The starting design is a 74-residue helical minibinder set against a four helix bundle protein from Bacteroidota.

Target: MHNFKELIVWQKTRILVKDIYLLTEIFPNEEKFGLSSQIKRAAVSIASNIAEGAGRGSDKDFIRFLDMANGSAFELETQLYLSFDLEFIEEEKLNKVLKQLSEIQKLIYGFKAKLISN

Starting binder: SNDFGEYYDEEFNELLKKIAKDEIKNARKAYKKFDKPGLLKEFDRNLKIAEELFKERRYLSALDYLFEVADLAQ

Backbone model:
């Protein structure tokens, strides 16, 4: 069992979820159940999968949850580009959250590689 | 654990609460305008489950149901 609160990937994911929540506040009301909801869902799923995996008793289970977190990260990335293409967010805001997401994806990859080599 | 509410730090748990509260508010407004009668019962059921989970301070679990409600409202 891992203490997920001490994980750098967890700390950065928490910040991402907060920033995503704030980002979607400016979306049109028509998107409250569309893209805005989907983006929040993907961001929360990254965090929940990391925390769930850390609570598991085996590294193999943790790896499976990290794979699911990575899937949610790609979904979020797609939805962020769509939000920019639809002009809901400006390029500066898009680039900020994409940089945060890229760092998290790299940390997931590195941590997963560590678990596999054990 | 299954819900992670107890296992999250206080700051993250408060963020999840705020997100869930906003999603419940949005879902309640959508329920009043919902025009797909074949899906109304499923919408209502998921929203009621989410509201009950919210009262139990199980915000992450509530959000799972609220995101399903959003899919139905789409």
């Amino acid at each position: 069992m891992h203490n997920f609160k001490e994980l750098i990937v967890w700390q950065k994911t928490r910040i991402l979820v907060k920033d995503i929540y704030l980002l979607t506040e400016i979306f049109p009301n028509e998107e409250k159940f569309g893209l805005s909801s989907q983006i929040k869902r993907a961001a929360v799923s990254i965090a929940s999968n990391i925390a769930e995996g850390a609570g598991r008793g085996s590294d193999k289970d943790f790896i499976r949850f990290l794979d699911m977190a990575n899937g949610s990260a790609f979904e979020l990335e797609t939805q962020l580009y769509l939000s920019f293409d639809l002009e809901f967010i400006e390029e500066e805001k898009l680039n900020k959250v994409l940089k945060q997401l890229s760092e998290i994806q790299k940390l997931i990859y590195g941590f997963k590689a560590k678990l596999i080599s054990n | 654990s299954n819900d992670f509410g107890e296992y999250y730090d206080e700051e993250f748990n408060e963020l999840l609460k705020k997100i869930a509260k906003d999603e419940i508010k949005n879902a309640r407004k959508a329920y009043k305008k919902f025009d797909k009668p074949g899906l109304l019962k499923e919408f209502d059921r998921n929203l009621k489950i989410a509201e009950e989970l919210f009262k139990e301070r199980r915000y992450l679990s509530a959000l799972d149901y609220l995101f399903e409600v959003a899919d139905l409202a789409q």

The binder's N-terminal loop lies by target F4, W10, R14 and A51. Its first helix runs past target V17, Y21, V44 and K40, and its third rests on target K40 and R41. Both helices reach F33 in a target loop.

All structures and effects here are computed, with each outcome drawn from comparing predicted interfaces, not from measurement. Mutations are always in the binder, and each variant is built on and compared with the incumbent, the best design so far.

## Variant 1: D22→L + A70→R

Binder D22 hydrogen-bonds to target Y21, and binder A70 sits against target F33. The variant is predicted to bind far worse, with no reliable placement on the target. Leucine cannot keep the hydrogen bond, and arginine may crowd a spot that fits alanine.

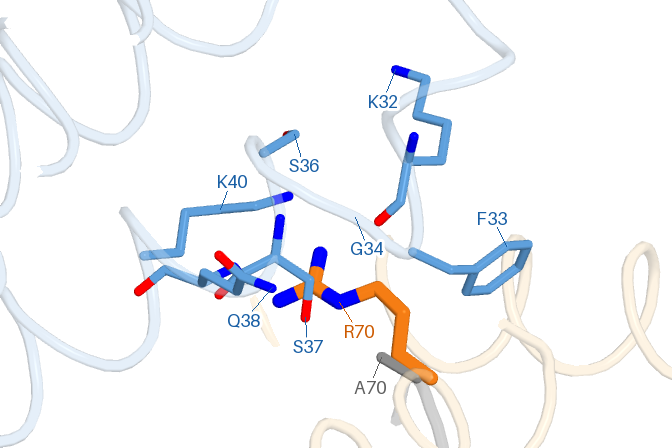
A70→R near target F33, G34 and S37, overlaid on the earlier pose, with the old side chain gray, the new one orange and target residues blue. Only one of the repeated predictions is pictured each time, with dashes for its possible hydrogen bonds; the discussion ignores those that don't recur across predictions.

## Variant 2: I19→V + E23→G

Binder I19 touches target Y21, while binder E23 forms a salt bridge with target K40. The modelled interaction gets much weaker, and the pose becomes uncertain. Valine has less reach, and glycine both removes the charge pair and tends to destabilize helices.

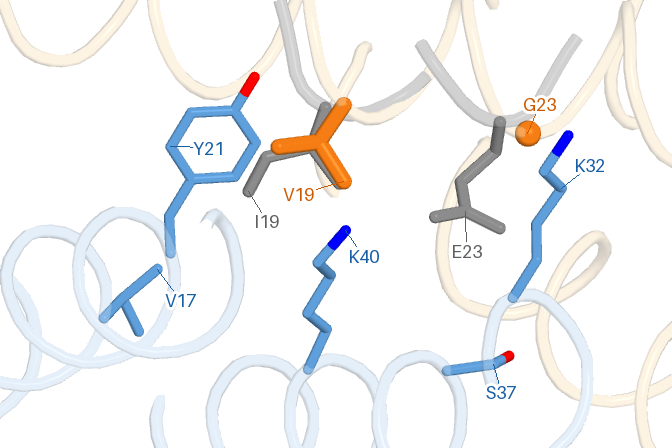
I19→V + E23→G with target V17, Y21 and K40.

## Variant 3: F4→Y + Y8→L + F67→M + A73→S

Binder F4 meets target A51, and binder Y8 meets target F4, W10 and A51. Binder F67 lies on target K40 and R41, and binder A73 on target F33. Together the mutations are expected to hurt badly. No dependable pose emerges, perhaps because aromatic packing is lost in two separate patches.

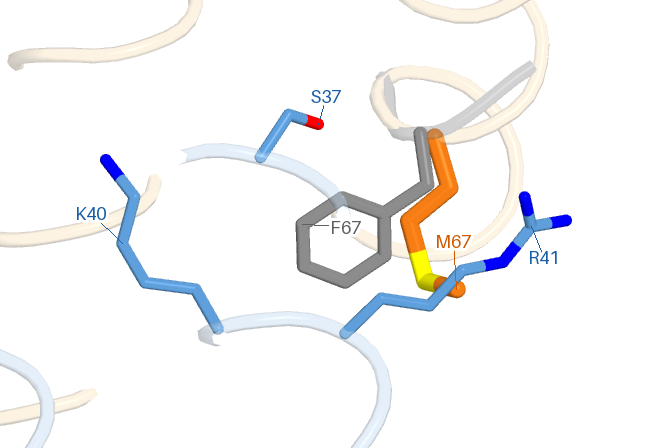
F67→M beside target S37, K40 and R41, overlaid on the earlier pose.

## Variant 4: K18→A + I19→M + F67→W + Q74→N

Binder K18 and I19 both contact target Y21, binder F67 covers target K40 and R41, and binder Q74 touches target G34. This variant is predicted to bind better and becomes the incumbent.

Binder M19 now spans target Y21, K40 and V44, and binder W67 lies on target R41 and V44. Binder A18 retains the Y21 contact, and binder N74 shifts to target F33. Fuller nonpolar coverage around target V44 is a plausible cause, though no mutation is tested alone.

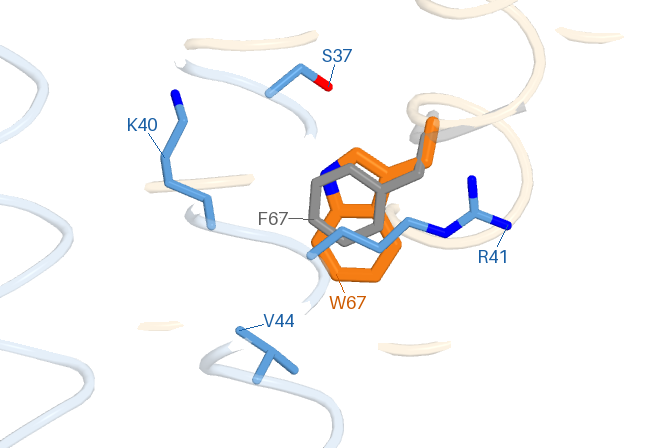
F67→W with target K40, R41 and V44.

## Variant 5: L15→R + A27→K

Binder L15 nestles among target V17, K18 and Y21, whereas binder A27 only grazes target F33. The result is a much poorer predicted binder with no clear pose. Arginine probably suits this site badly, bringing positive charge into nonpolar packing between target R14 and K18.

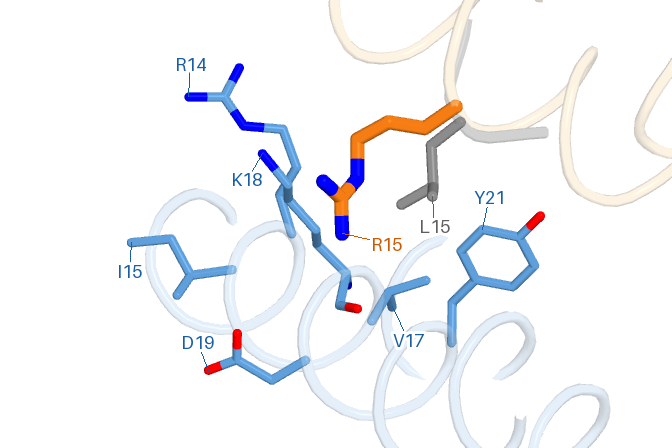
L15→R near target R14, V17, K18 and Y21, overlaid on the earlier pose.

## Variant 6: Y7→R + E23→R

Binder Y7 brushes target F4, and binder E23 pairs with target K40. Predicted binding falls sharply, and the binder finds no settled position. The charge reversal at position 23 likely turns attraction to target K40 into repulsion.

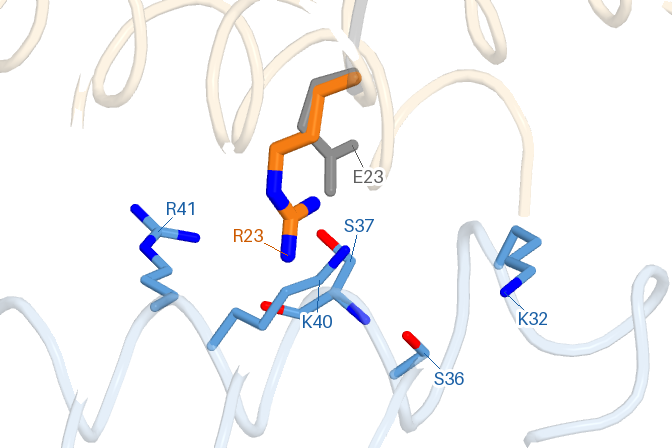
E23→R near target K32, K40 and R41, overlaid on the earlier pose.

## Variant 7: M19→Q + E23→Q

Binder M19 bridges target Y21, K40 and V44, next to the salt bridge from binder E23 to target K40. The modelled interaction weakens greatly.

The pose shifts. Binder Q19 touches and hydrogen-bonds to target Y21 but loses K40 and V44, while binder Q23 has no lasting partner. A new hydrogen bond from binder D64 to target S48 apparently cannot offset this and the contacts lost near the binder's N-terminus.

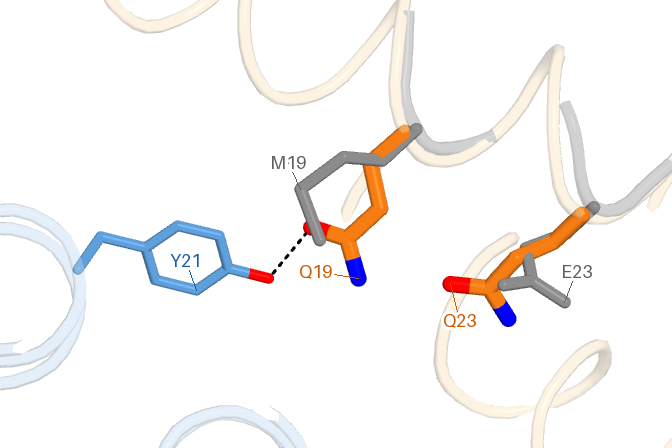
M19→Q + E23→Q by target Y21, with the old binder overlaid on the new pose.

## Variant 8: L15→I + D22→N

Binder L15 contacts target V17, K18 and Y21. Binder D22 hydrogen-bonds to that tyrosine but lies near the like-charged target E25. The pair is expected to hurt severely, leaving no trustworthy pose. The contacts do not explain so large an effect from such conservative changes, although isoleucine's branching may fit poorly.

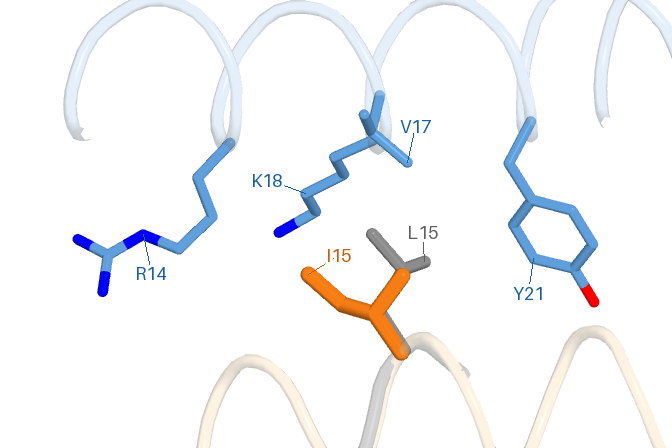
L15→I among target V17, K18 and Y21, overlaid on the earlier pose.

## Variant 9: L60→N + E68→D

Binder L60 only skims target V44 and S48, and binder E68 has no regular partner. Predicted binding is essentially unchanged, so the incumbent stays. The replacements are just as detached, suggesting that these positions contribute little.

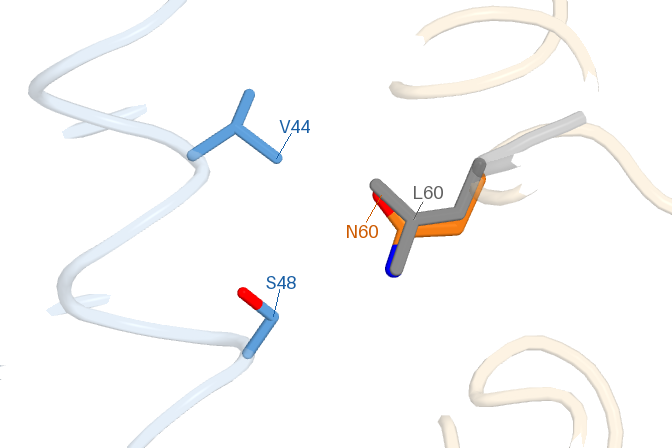
L60→N with target V44 and S48.

## Variant 10: E23→Q + N26→Y

Binder E23 makes the salt bridge to target K40, and binder N26 touches target F33. The modelled interaction gets stronger, and both mutations are carried forward.

Binder Q23 holds target K40 through a hydrogen bond, while binder Y26 lies against target K32 and F33. The ring plausibly offers a broader surface to the lysine's carbon chain and the phenylalanine. E23→Q also appeared in variant 7, which hints that losing binder M19 was the trouble there.

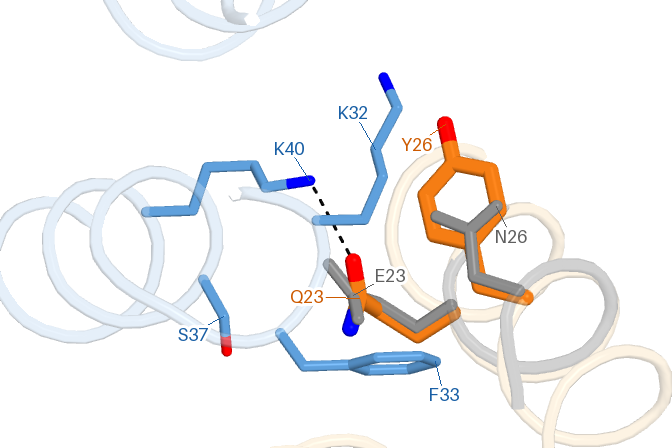
E23→Q + N26→Y with target K32, F33 and K40.

## Variant 11: L16→M + D22→R

Binder L16 rests on target V44, and binder D22 bonds to target Y21 close to the acidic target E25. This design is a better predicted binder and takes over as incumbent.

Binder M16 keeps the V44 contact, and binder R22 forms a salt bridge with target E25, likely replacing repulsion with attraction. Farther away, binder E6 and Y7 gain backbone hydrogen bonds to target K5, and Y7 also bonds to the backbone of target A51. These may share the credit.

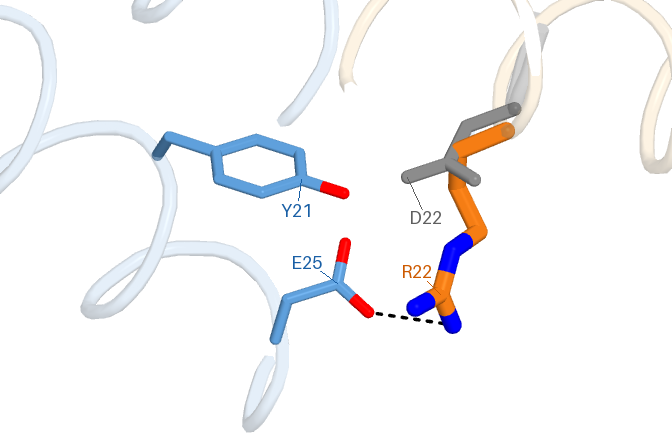
D22→R with target Y21 and E25.

## Variant 12: M16→S + Q23→N

Binder M16 touches target V44, and binder Q23 hydrogen-bonds to target K40. Binding is predicted to be far worse. Neither replacement keeps a stable contact, probably because both are too short, and the binder's backbone bonds to target K5 also disappear.

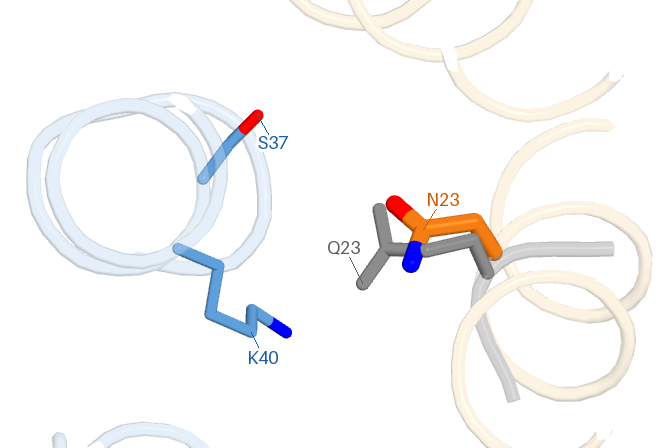
Q23→N with target S37 and K40.

## Variant 13: M16→F + R22→I

Binder M16 lies on target V44, while binder R22 pairs with target E25. These mutations are expected to hurt greatly, and the pose is left unresolved. Isoleucine cannot form the salt bridge, and a rigid ring may not fit where flexible methionine does.

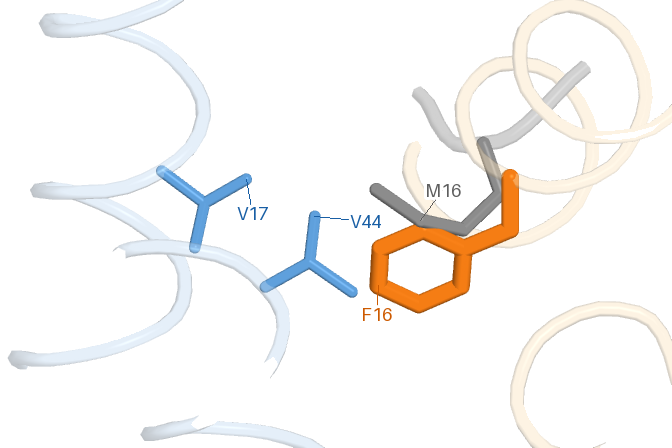
M16→F with target V17 and V44.

## Variant 14: M16→L + A18→P + R22→D + W67→F

Binder M16 contacts target V44, binder A18 grazes target Y21, binder R22 pairs with target E25, and binder W67 covers target K40 and R41. The variant is a far poorer predicted binder.

Three of the mutations restore starting residues. Binder L16 makes only faint contact, and binder D22 regains target Y21 but again faces the negative E25. Binder F67 still covers target K40 and R41. Binder P18 remains peripheral, but proline may distort the first helix.

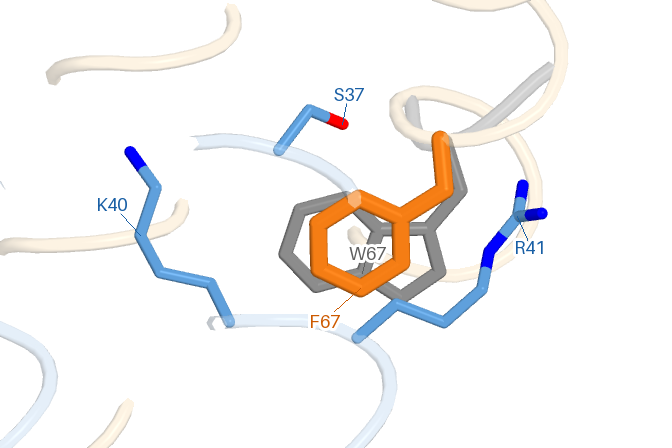
W67→F with target S37, K40 and R41.

## Variant 15: Y8→K + E11→K

Binder Y8 sits among target F4, W10 and A51, and binder E11 forms a salt bridge with target R14. The modelled interaction becomes much weaker, without a convincing pose. The lysines remove a ring from an aromatic cluster and probably repel target R14.

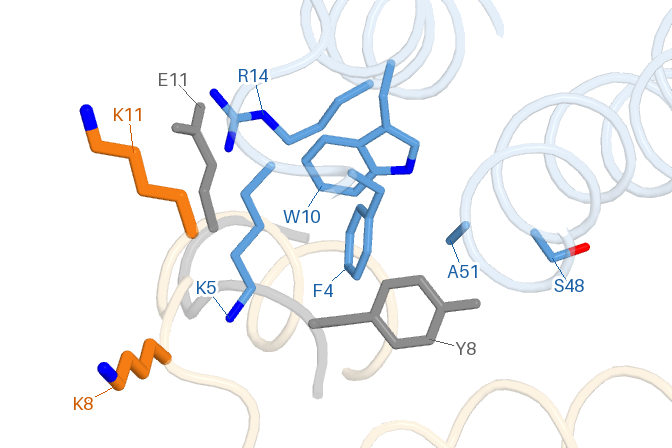
Y8→K + E11→K near target F4, W10, R14 and A51, overlaid on the earlier pose.

## Variant 16: D9→W + N74→L

Binder D9 touches target K5 and W10 and pairs with target R14, while binder N74 meets target F33. The variant is predicted to bind much worse.

Binder W9 contacts target F4, K5 and W10 but gives up R14, and binder L74 scarcely reaches the target loop. Nearby hydrogen bonds from binder E6 and Y7 are lost too, so the bulky ring may disturb the N-terminal loop.

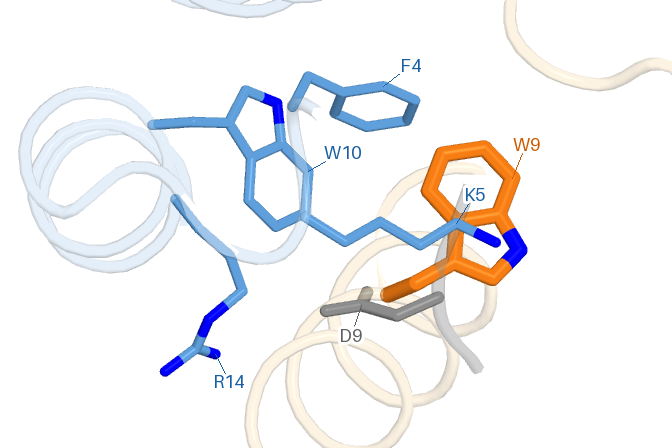
D9→W with target F4, K5, W10 and R14.

## Variant 17: E11→Y + L15→D

Binder E11 pairs with target R14, and binder L15 fits against target V17, K18 and Y21. A large loss in binding is predicted, with no well-defined pose. Tyrosine forfeits the salt bridge, and aspartate likely pays a penalty for entering a largely nonpolar site.

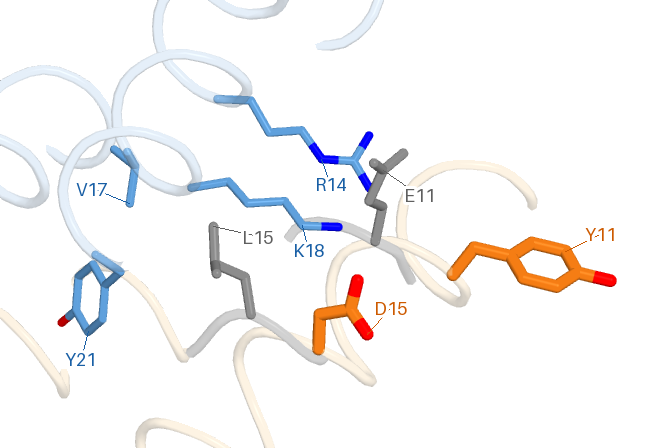
E11→Y + L15→D with target R14, V17, K18 and Y21.

## What the predictions favor

The best design is variant 11, which carries L16→M + K18→A + I19→M + D22→R + E23→Q + N26→Y + F67→W + Q74→N. It has a confidently modelled interface and is predicted to bind far better than the start.

Final binder: SNDFGEYYDEEFNELMKAMAKRQIKYARKAYKKFDKPGLLKEFDRNLKIAEELFKERRYLSALDYLWEVADLAN

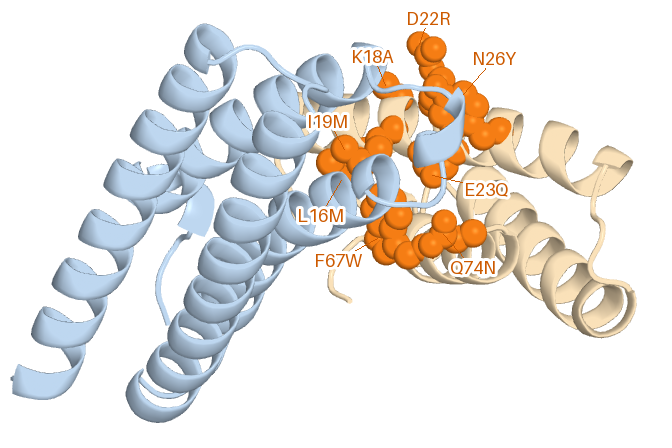
The final complex, with the target pale blue, the binder pale orange and side chains that differ from the start as orange spheres.

Because mutations always came in groups, the preference at each position is an inference. The predictions favor a nonpolar strip along the binder's first helix: F12 on target W10 and A47, L15 on target V17 and Y21, and flexible methionines at 16 and 19 reaching target V44. Aromatic side chains suit the flanks, with binder Y8 by target F4 and W10, binder Y26 on target K32 and F33, and binder W67 across target K40 and R41.

Around this packing, they favor matched polar partners. Acids at binder 9 and 11 face target R14, and another at 71 faces target R41. Arginine at binder 22 meets target E25, and glutamine or glutamate at 23 is long enough to reach target K40. Binder 60 and 68 appear tolerant.

The models argue against replacing binder L15, putting polar residues in the nonpolar strip, shortening position 23, or aiming positive charge at target R14 or K40. They also disfavor glycine or proline within the first helix and a large side chain at binder 70, where alanine fits against target F33.